# Fitting a nanobody to a Cro/Cl family regulator

The surface in play is a patch of helices and loops, with both charged and nonpolar side chains, on a Cro/Cl family transcriptional regulator from Pseudomonadota. The binder is a 125-residue nanobody. Every structure and binding outcome here is a computer prediction, not a measurement.

Target: MELKKYINNLERGGAKRLAETLGVSRSHLSQMASRRCPISPQRCVEIEVATDGCVSRQDLRPHDWSKIWPELTSNKPGSDQTRNHNV

Starting binder: QVQLQESGGGTVQPGGSLKLSCSAAPETASRFNFMGWFRQAPGQEREFVAGIGRRIGITYYADSVKGRFTISRDNAMNAVYLQMNSVKAEDTAVYYCAADQFVFFGNPYPYPDYWGQGTQVTVSS

Folding the sequences together gives this model.
């Protein structure tokens, strides 16, 4: 799930609590969610862990995750269980 | 209110084993992704012991328990288990089940929002 969508689905106060969990300001979290600042590979892992995989590092870096984590390409992370390719 | 219920506490000899259980009420279990255990010895702050992510199954252990304790989950029962092996006197504490929407697995994470009542574990020879 995209980070911005995930944050928008949180209950009241959830964005503040997520920012506290990540050790970032709410402003920094908002900038990452809106793609106004880059998200480092380390920060991508931290967000994936913090959200129990609801927001994956592939979601956070859709254009270059396979260059950073080539081990993930063999497992097709984020693949639909049905293997439907009608997209 | 999330209702977390611990069980399995008691007295055990050094080097022995004990299994703790924690379950969540079904109506509130969907509100959190992480479950785990903290412990508190007399005069000490609550410290993280072990935690597990309910969705992707990420586990983490405090250094003091690595290799001796194992956390596991049963998502159908909304439950987690702490298998305590090779217990030591310093493991004597009240053990609290805890839950949160976000990860709480030790420093530097904030404490979780949801807590059980605690179950006493006493290691004595």
């Amino acid at each position: 799930m995209e980070l911005k969508k995930y944050i928008n689905n949180l209950e009241r106060g959830g964005a503040k609590r997520l920012a506290e969990t990540l050790g970032v300001s709410r402003s920094h979290l908002s900038q990452m969610a809106s793609r106004r600042c880059p998200i480092s590979p380390q920060r991508c892992v931290e967000i994936e862990v913090a959200t129990d995989g609801c927001v994956s590092r592939q979601d956070l870096r859709p254009h270059d995750w396979s260059k950073i984590w080539p081990e993930l390409t063999s497992n097709k992370p984020g693949s639909d269980q049905t293997r439907n390719h009608n997209v | 209110q999330v209702q977390l219920q611990e069980s399995g506490g008691g007295t055990v000899q050094p080097g022995g084993s004990l299994k703790l259980s924690c379950s969540a009420a079904p109506e509130t279990a969907s509100r959190f992704n992480f479950m785990g255990w903290f412990r508190q010895a007399p005069g000490q702050e609550r410290e993280f012991v072990a935690g597990i992510g309910r969705r992707i199954g990420i586990t983490y252990y405090a250094d003091s328990v690595k290799g001796r304790f194992t956390i596991s989950r049963d998502n159908a029962m909304n439950a987690v288990y702490l298998q305590m092996n090779s217990v030591k006197a310093e493991d004597t504490a009240v053990y609290y089940c805890a839950a949160d929407q976000f990860v709480f697995f030790g420093n530097p994470y904030p404490y979780p929002d949801y807590w059980g009542q605690g179950t006493q574990v006493t290691v004595s020879s």

Numbering runs sequentially along each chain, without an antibody scheme. Each step mutates the template, meaning the best design so far. Mutated residues and CDR loops belong to the binder, and the residues they touch belong to the target.

## Step 1: Y109M

Q: Tyr109 in CDR3 packs against target Thr21. Is the Y109M variant predicted to bind more strongly than the template?

A: No, more weakly. It has no reliable pose, so its contacts cannot explain why the flexible methionine fares worse. The template stays.

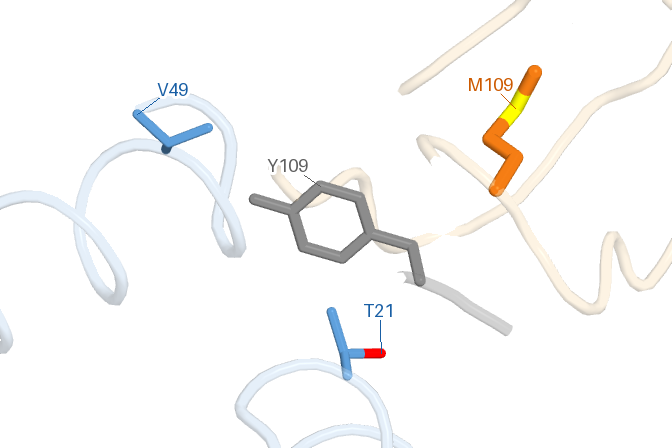
Y109M is overlaid on the template's pose near Thr21 and Val49, with the old side chain gray, the new one orange and target residues blue. Dashes in these pictures mark polar contacts in a single prediction; the text counts only contacts that most of the models share.

## Step 2: G53E

Q: The binder's Gly53, in CDR2, grazes target Asp52. What does G53E do to predicted binding?

A: It weakens it greatly, and no trustworthy pose emerges. Glutamate probably crowds a tight spot while bringing a negative charge close to another. Glycine is kept.

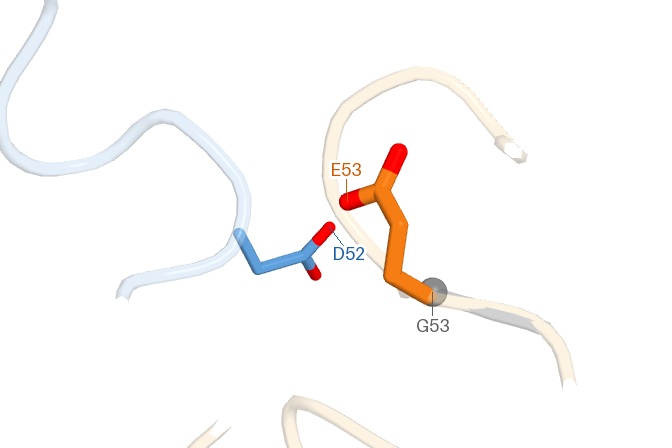
G53E is overlaid on the template's pose beside target Asp52.

## Step 3: D100E and Q101I

Q: In CDR3, Asp100 forms a salt bridge with target Arg17, while Gln101 brushes Tyr6, Leu10 and Ala50. What are D100E and Q101I likely to do to binding?

A: Likely diminish it, and the predicted pose is uncertain. A longer acid may misalign the bridge, but the two mutations cannot be separated here. Neither is adopted.

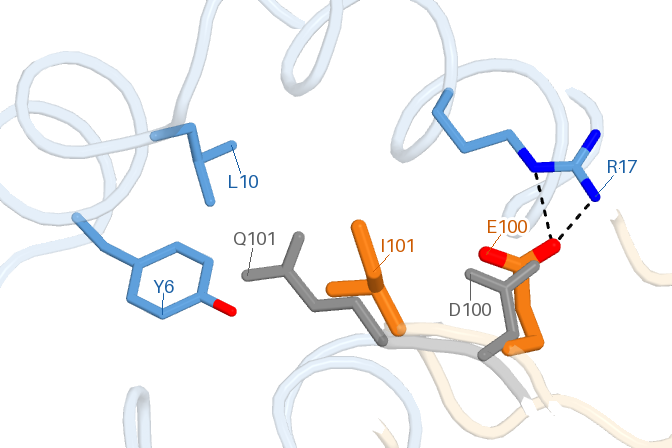
D100E and Q101I are shown with target Tyr6, Leu10 and Arg17.

## Step 4: G53K and V103L

Q: Binder Gly53 lies at the edge of target Asp52. Val103 in CDR3 packs on Val49 and Ala50 and makes a backbone-to-backbone hydrogen bond with Ala50. Do G53K and V103L strengthen the binder's modelled hold?

A: No, predicted binding gets much weaker, with no dependable pose. Both mutations add bulk close to the target, so either could be pushing the chains apart. Both are dropped.

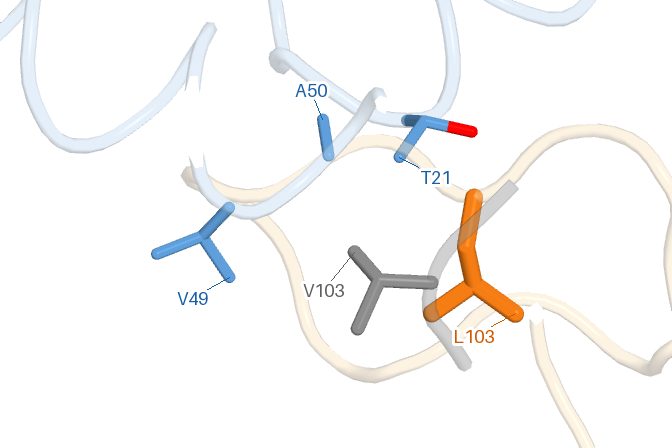
V103L is overlaid on the template's pose near target Thr21, Val49 and Ala50.

## Step 5: G57K and F102G

Q: Gly57 in CDR2 skims target Asp52, and Phe102 in CDR3 nestles among Tyr6, Leu10, Arg17, Leu18 and Thr21. Should G57K with F102G be considered a predicted gain of binding?

A: No, a large loss, and the model cannot place the binder with confidence. Removing the ring presumably empties a largely nonpolar pocket, though Lys57 may share the blame. The template stands.

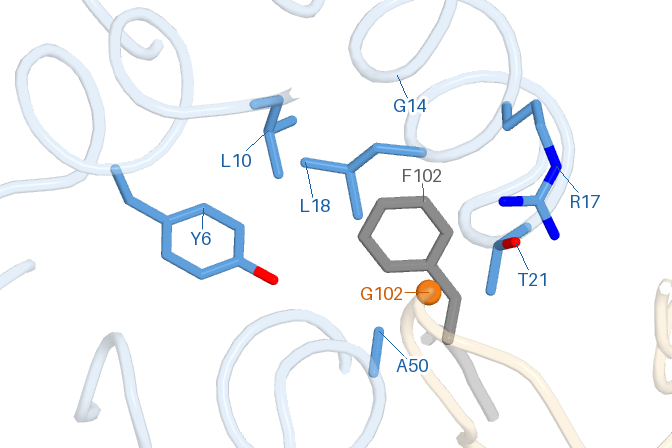
F102G is overlaid on the template's pose among target Tyr6, Leu10, Arg17, Leu18 and Thr21.

## Step 6: D100E

Q: Asp100 pairs with target Arg17. Is the variant with only D100E predicted to be a stronger binder than the template?

A: No, a far weaker one, without a reliable pose. The charge is unchanged, which suggests that the extra methylene spoils the geometry of the bridge or the loop. Aspartate stays.

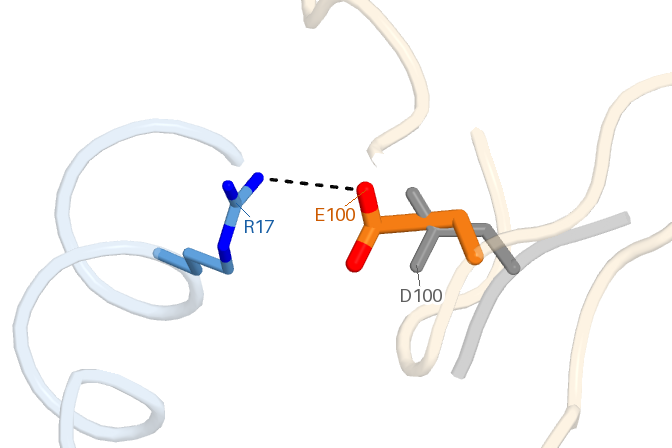
D100E is shown with target Arg17.

## Step 7: R31Y

Q: Arg31 in CDR1 makes a salt bridge with Glu11, in a target loop. What does R31Y do to computed binding?

A: It weakens it and leaves the pose in doubt. Neutral tyrosine cannot supply the charge pairing, which is the probable cost. Arginine is retained.

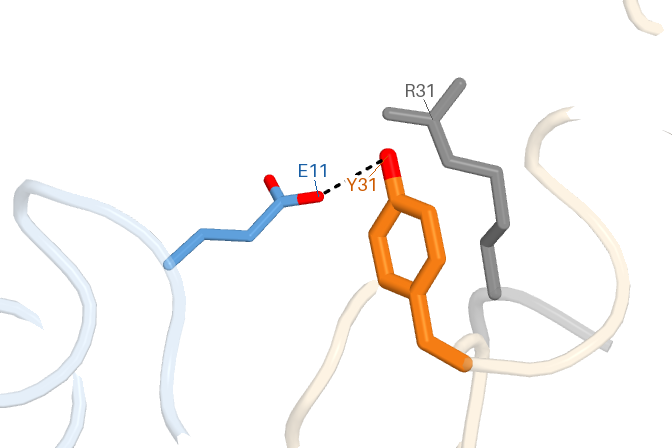
R31Y is shown with target Glu11.

## Step 8: I56Y

Q: Ile56 in CDR2 rests on target Asp52 and hydrogen-bonds to it through its own backbone. What is I56Y likely to do to binding?

A: Likely diminish it sharply, with no convincing pose predicted. A broad, rigid ring may fit poorly against this acidic loop, and it brings no complementary charge. It is discarded.

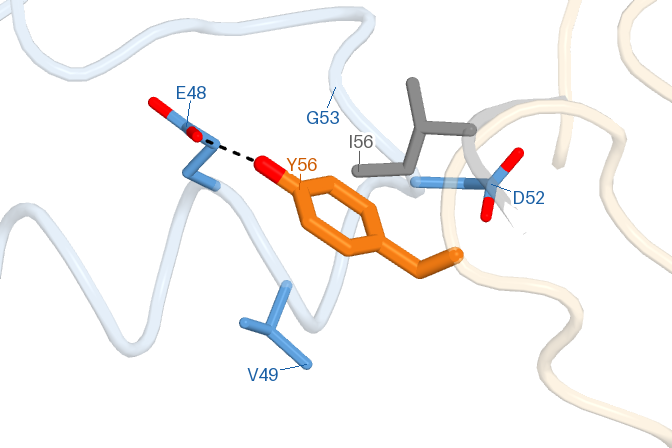
I56Y is shown with target Glu48, Val49, Asp52 and Gly53.

## Step 9: D100S

Q: Asp100 is still bridged to target Arg17. Does D100S strengthen the predicted grip on the target?

A: No, it gets much weaker, and the pose is unreliable. Serine is short and uncharged, so it cannot make a salt bridge. Taken with step 6, this suggests that both the charge and the length of aspartate matter, and Asp100 remains.

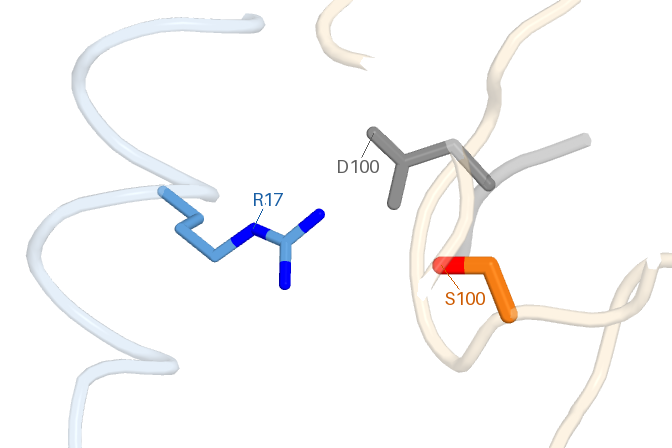
D100S is shown with target Arg17.

## Step 10: I56R

Q: Ile56 meets target Asp52 through packing and a backbone hydrogen bond. Should I56R be considered a gain-of-binding variant in the model?

A: Yes, it gains predicted binding. Arg56 forms salt bridges with target Glu48 and Asp52, hydrogen-bonds to the backbone of Asp52, and packs on Asp52 and the target's Gly53. The pose shifts, bringing binder Phe102 onto Ala50 and loosening binder Asn33 from Asp52. A flexible, positive side chain probably suits this pair of acids better than isoleucine or tyrosine does. This variant becomes the template.

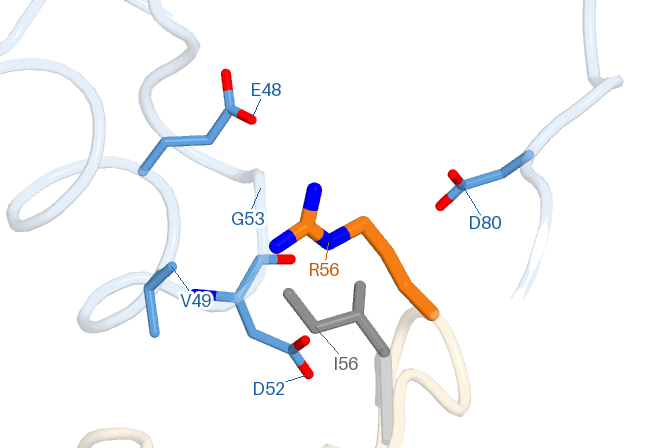
I56R is shown with target Glu48, Val49, Asp52 and Gly53.

## Step 11: I58R and Q101R

Q: Ile58 in CDR2 now just reaches target Thr82, and Gln101 lightly touches Leu10 and Gly14. Is the variant with I58R and Q101R predicted to bind more strongly than the template?

A: No, more weakly. Arg58 only grazes Glu48, while Arg101 lies against the like-charged target Arg17. The pose moves, and binder Arg56 loses its bridge to Asp52. The added charges seem to disturb an existing pairing without making a new one, so neither is kept.

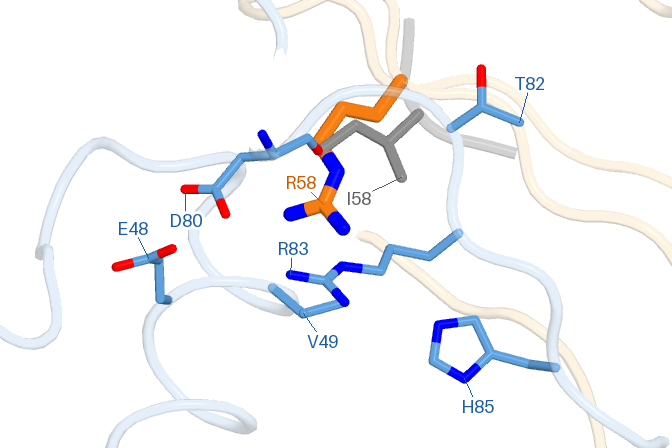
I58R is shown near target Glu48, Val49, Asp80 and Thr82.

## Step 12: N33L and G53A

Q: Asn33 in CDR1 and the binder's Gly53 each make only slight contact with target Asp52. What do N33L and G53A do to predicted binding?

A: They strengthen it. Leu33 packs on Thr51 and Asp52, while Ala53 still only brushes Asp52. Binder Arg56 gains a hydrogen bond from its backbone to Asp52, and binder Arg55 loses one to the backbone of target Gly53. Leucine may fill a gap, and alanine appears small enough to fit, but neither is tested alone. Both join the template.

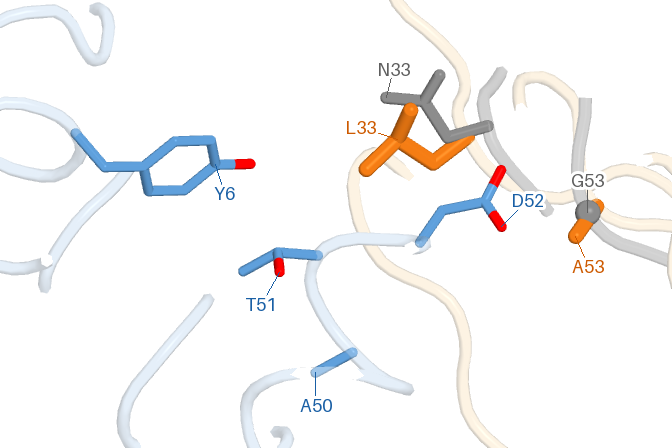
N33L and G53A are shown with target Tyr6, Ala50, Thr51 and Asp52.

## Step 13: Y60G and V103D

Q: Tyr60 in CDR2 skims target Val49 and His85. Val103 packs on Val49, Ala50 and Asp52 and shares a backbone hydrogen bond with Ala50. What are Y60G and V103D likely to do to binding?

A: Likely diminish it severely, with no credible pose predicted. Aspartate would put a charge against nonpolar residues and near another acid, while losing the tyrosine may unsettle the binder itself. The template is unchanged.

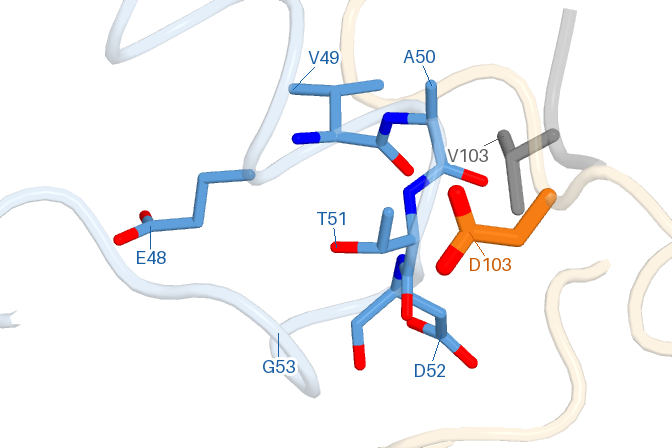
V103D is overlaid on the template's pose near target Val49, Ala50 and Asp52.

## Step 14: G57T and Y60W

Q: Gly57 has a glancing contact with target Thr82, as Tyr60 has with Val49 and His85. Do G57T and Y60W strengthen the modelled hold?

A: No, predicted binding gets far weaker and the pose is uncertain. Such light contacts do not explain the loss. CDR2 may need glycine's flexibility or lack room for tryptophan. Neither mutation carries forward.

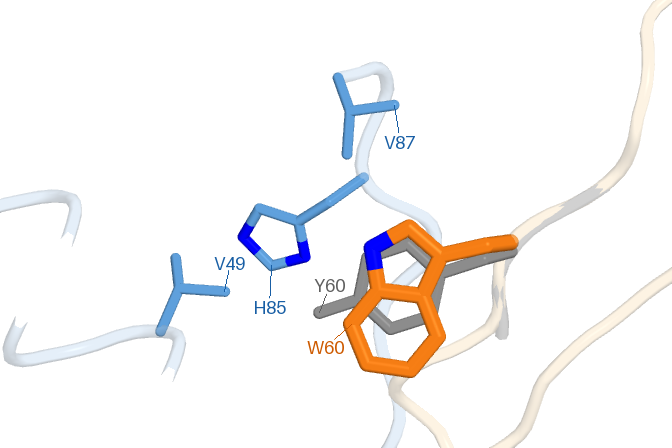
Y60W is overlaid on the template's pose near target Val49, His85 and Val87.

## Step 15: Y109F

Q: Tyr109 leans on target Thr21. Should Y109F be considered a predicted gain-of-binding variant?

A: No, predicted binding is about neutral. Phe109 makes no lasting target contact, while binder Phe105 picks up packing on Glu46. The hydroxyl and the Thr21 contact both look dispensable, though the new packing may compensate. The template keeps tyrosine.

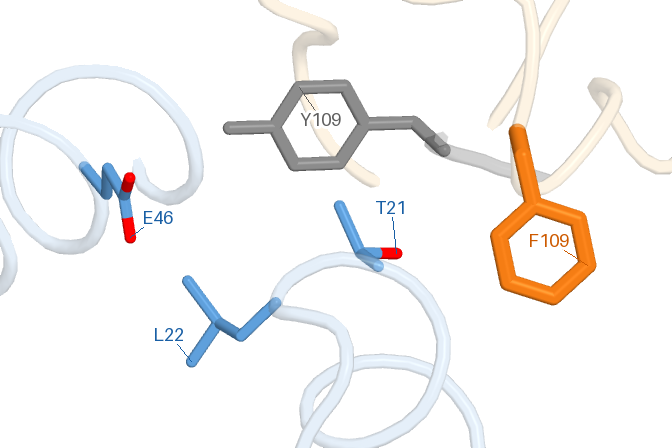
Y109F is shown near target Thr21, Leu22 and Glu46.

## Step 16: A53R and Y109N

Q: Ala53 grazes target Asp52, and Tyr109 packs on Thr21. Is the variant with A53R and Y109N computed to be a stronger binder than the template?

A: No, a much weaker one, lacking a reliable pose. Arginine would complement Asp52 in charge, but every long side chain tried at binder position 53 has come with a large loss, which points to crowding. Asn109 may also contribute. Both are set aside.

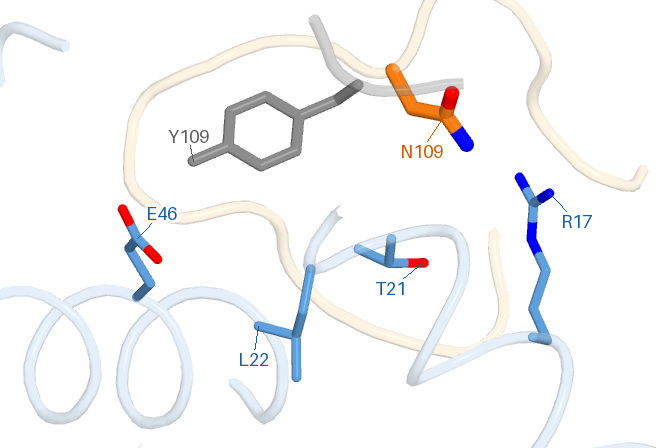
Y109N is overlaid on the template's pose near target Arg17, Thr21, Leu22 and Glu46.

## Step 17: R54L and Y109V

Q: Arg54 in CDR2 hydrogen-bonds to target Asp52 through its backbone, and Tyr109 rests on Thr21. What do R54L and Y109V do to predicted binding?

A: They strengthen it. Leu54 keeps the hydrogen bond, which needs no particular side chain, and Val109 has no consistent target contact. The contacts do not account for the gain, and neither mutation can be credited alone. The pair enters the template.

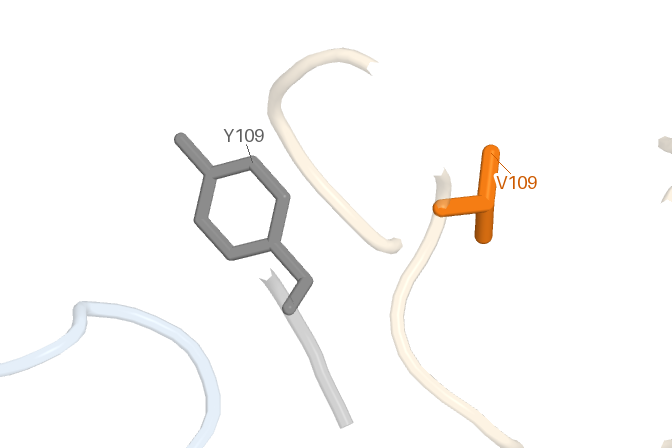
Y109V is shown with the earlier binder overlaid on the new pose and no target residue close enough to draw.

## Step 18: A53K and R55M

Q: Ala53 lightly touches target Asp52. Arg55 in CDR2 packs on Asp52 and Cys54, and hydrogen-bonds to Asp52 both from its own backbone and to the target's. What are A53K and R55M likely to do to binding?

A: Likely diminish it greatly, with no dependable pose predicted. Lysine may crowd position 53, and methionine lacks arginine's charge and side-chain hydrogen-bond donors. Either could be responsible, and the template stays.

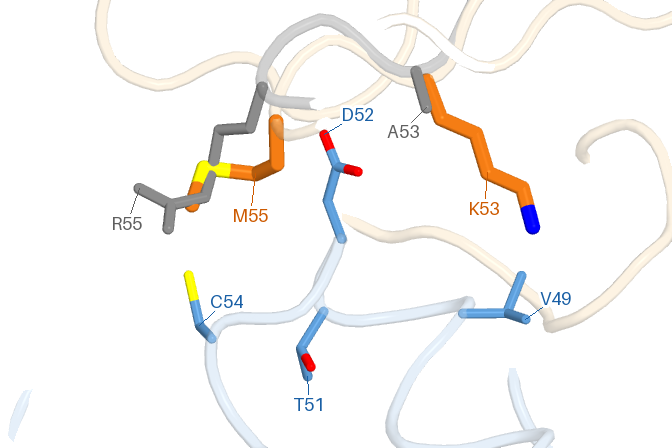
R55M and A53K are overlaid on the template's pose near target Val49, Thr51, Asp52 and Cys54.

## Step 19: F102L and D113E

Q: Phe102 packs among target Tyr6, Leu10, Gly14, Arg17, Leu18, Thr21 and Ala50. Asp113 in CDR3 rests on Arg17 and forms a salt bridge with it. Do F102L and D113E strengthen the predicted hold?

A: No, it gets much weaker. In a shifted pose, Leu102 reaches only Arg17 and Leu18. Glu113 keeps the bridge but comes close to the like-charged target Glu11, to which binder Tyr114 now hydrogen-bonds. An underfilled pocket and charge repulsion are both plausible causes. Neither mutation is kept.

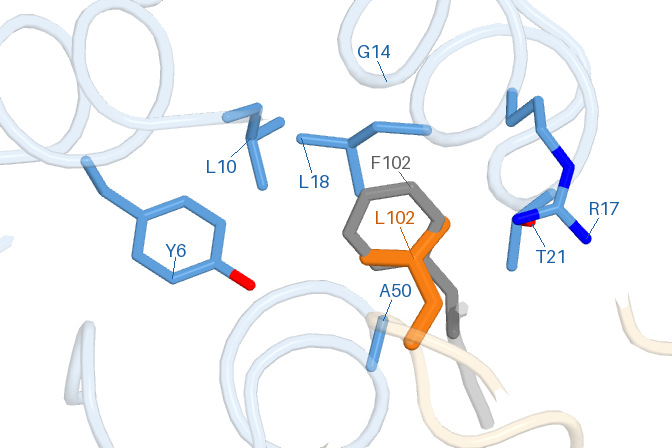
F102L is shown among target Tyr6, Leu10, Gly14, Arg17, Leu18, Thr21 and Ala50.

## The final design and what the target wants

The best design is the template from step 17, carrying N33L, G53A, R54L, I56R and Y109V. It is predicted to bind far better than the starting nanobody, and its interface is modelled with confidence.

Final binder: QVQLQESGGGTVQPGGSLKLSCSAAPETASRFLFMGWFRQAPGQEREFVAGIALRRGITYYADSVKGRFTISRDNAMNAVYLQMNSVKAEDTAVYYCAADQFVFFGNPVPYPDYWGQGTQVTVSS

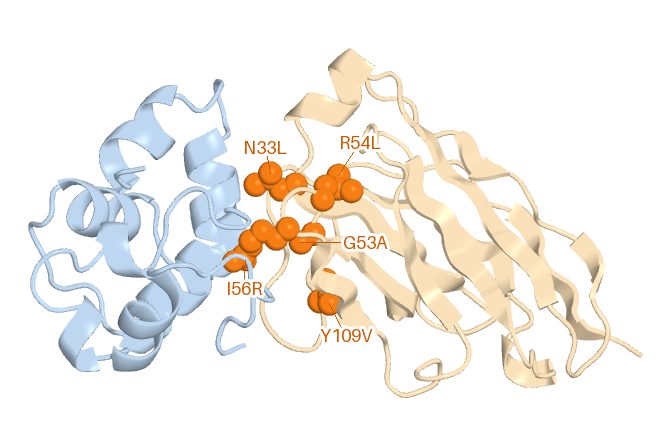
The final complex shows the target in pale blue and the binder in pale orange, with side chains that differ from the start as orange spheres.

On the target's helices, the predictions favor a large aromatic at binder position 102, filling the pocket around Tyr6, Leu10 and Leu18, and a compact nonpolar Val103 against Val49 and Ala50. They favor short acids at binder positions 100 and 113 to pair with target Arg17, and binder Arg31 opposite Glu11.

Around target Asp52, they favor hydrogen bonds from the backbone of binder residues 54 to 56, with Arg55 retained and Arg56 reaching both Glu48 and Asp52. Leu33 packs alongside, and binder position 53 appears to need glycine or alanine. Position 109 need not touch the target, although methionine there fares poorly.

The predictions argue against lengthening or neutralizing Asp100, or putting tyrosine at 31 or 56. Largely on the evidence of paired mutations, they also discourage long side chains at 53, shrinking Phe102, enlarging or charging Val103, and adding arginines that find no acidic partner.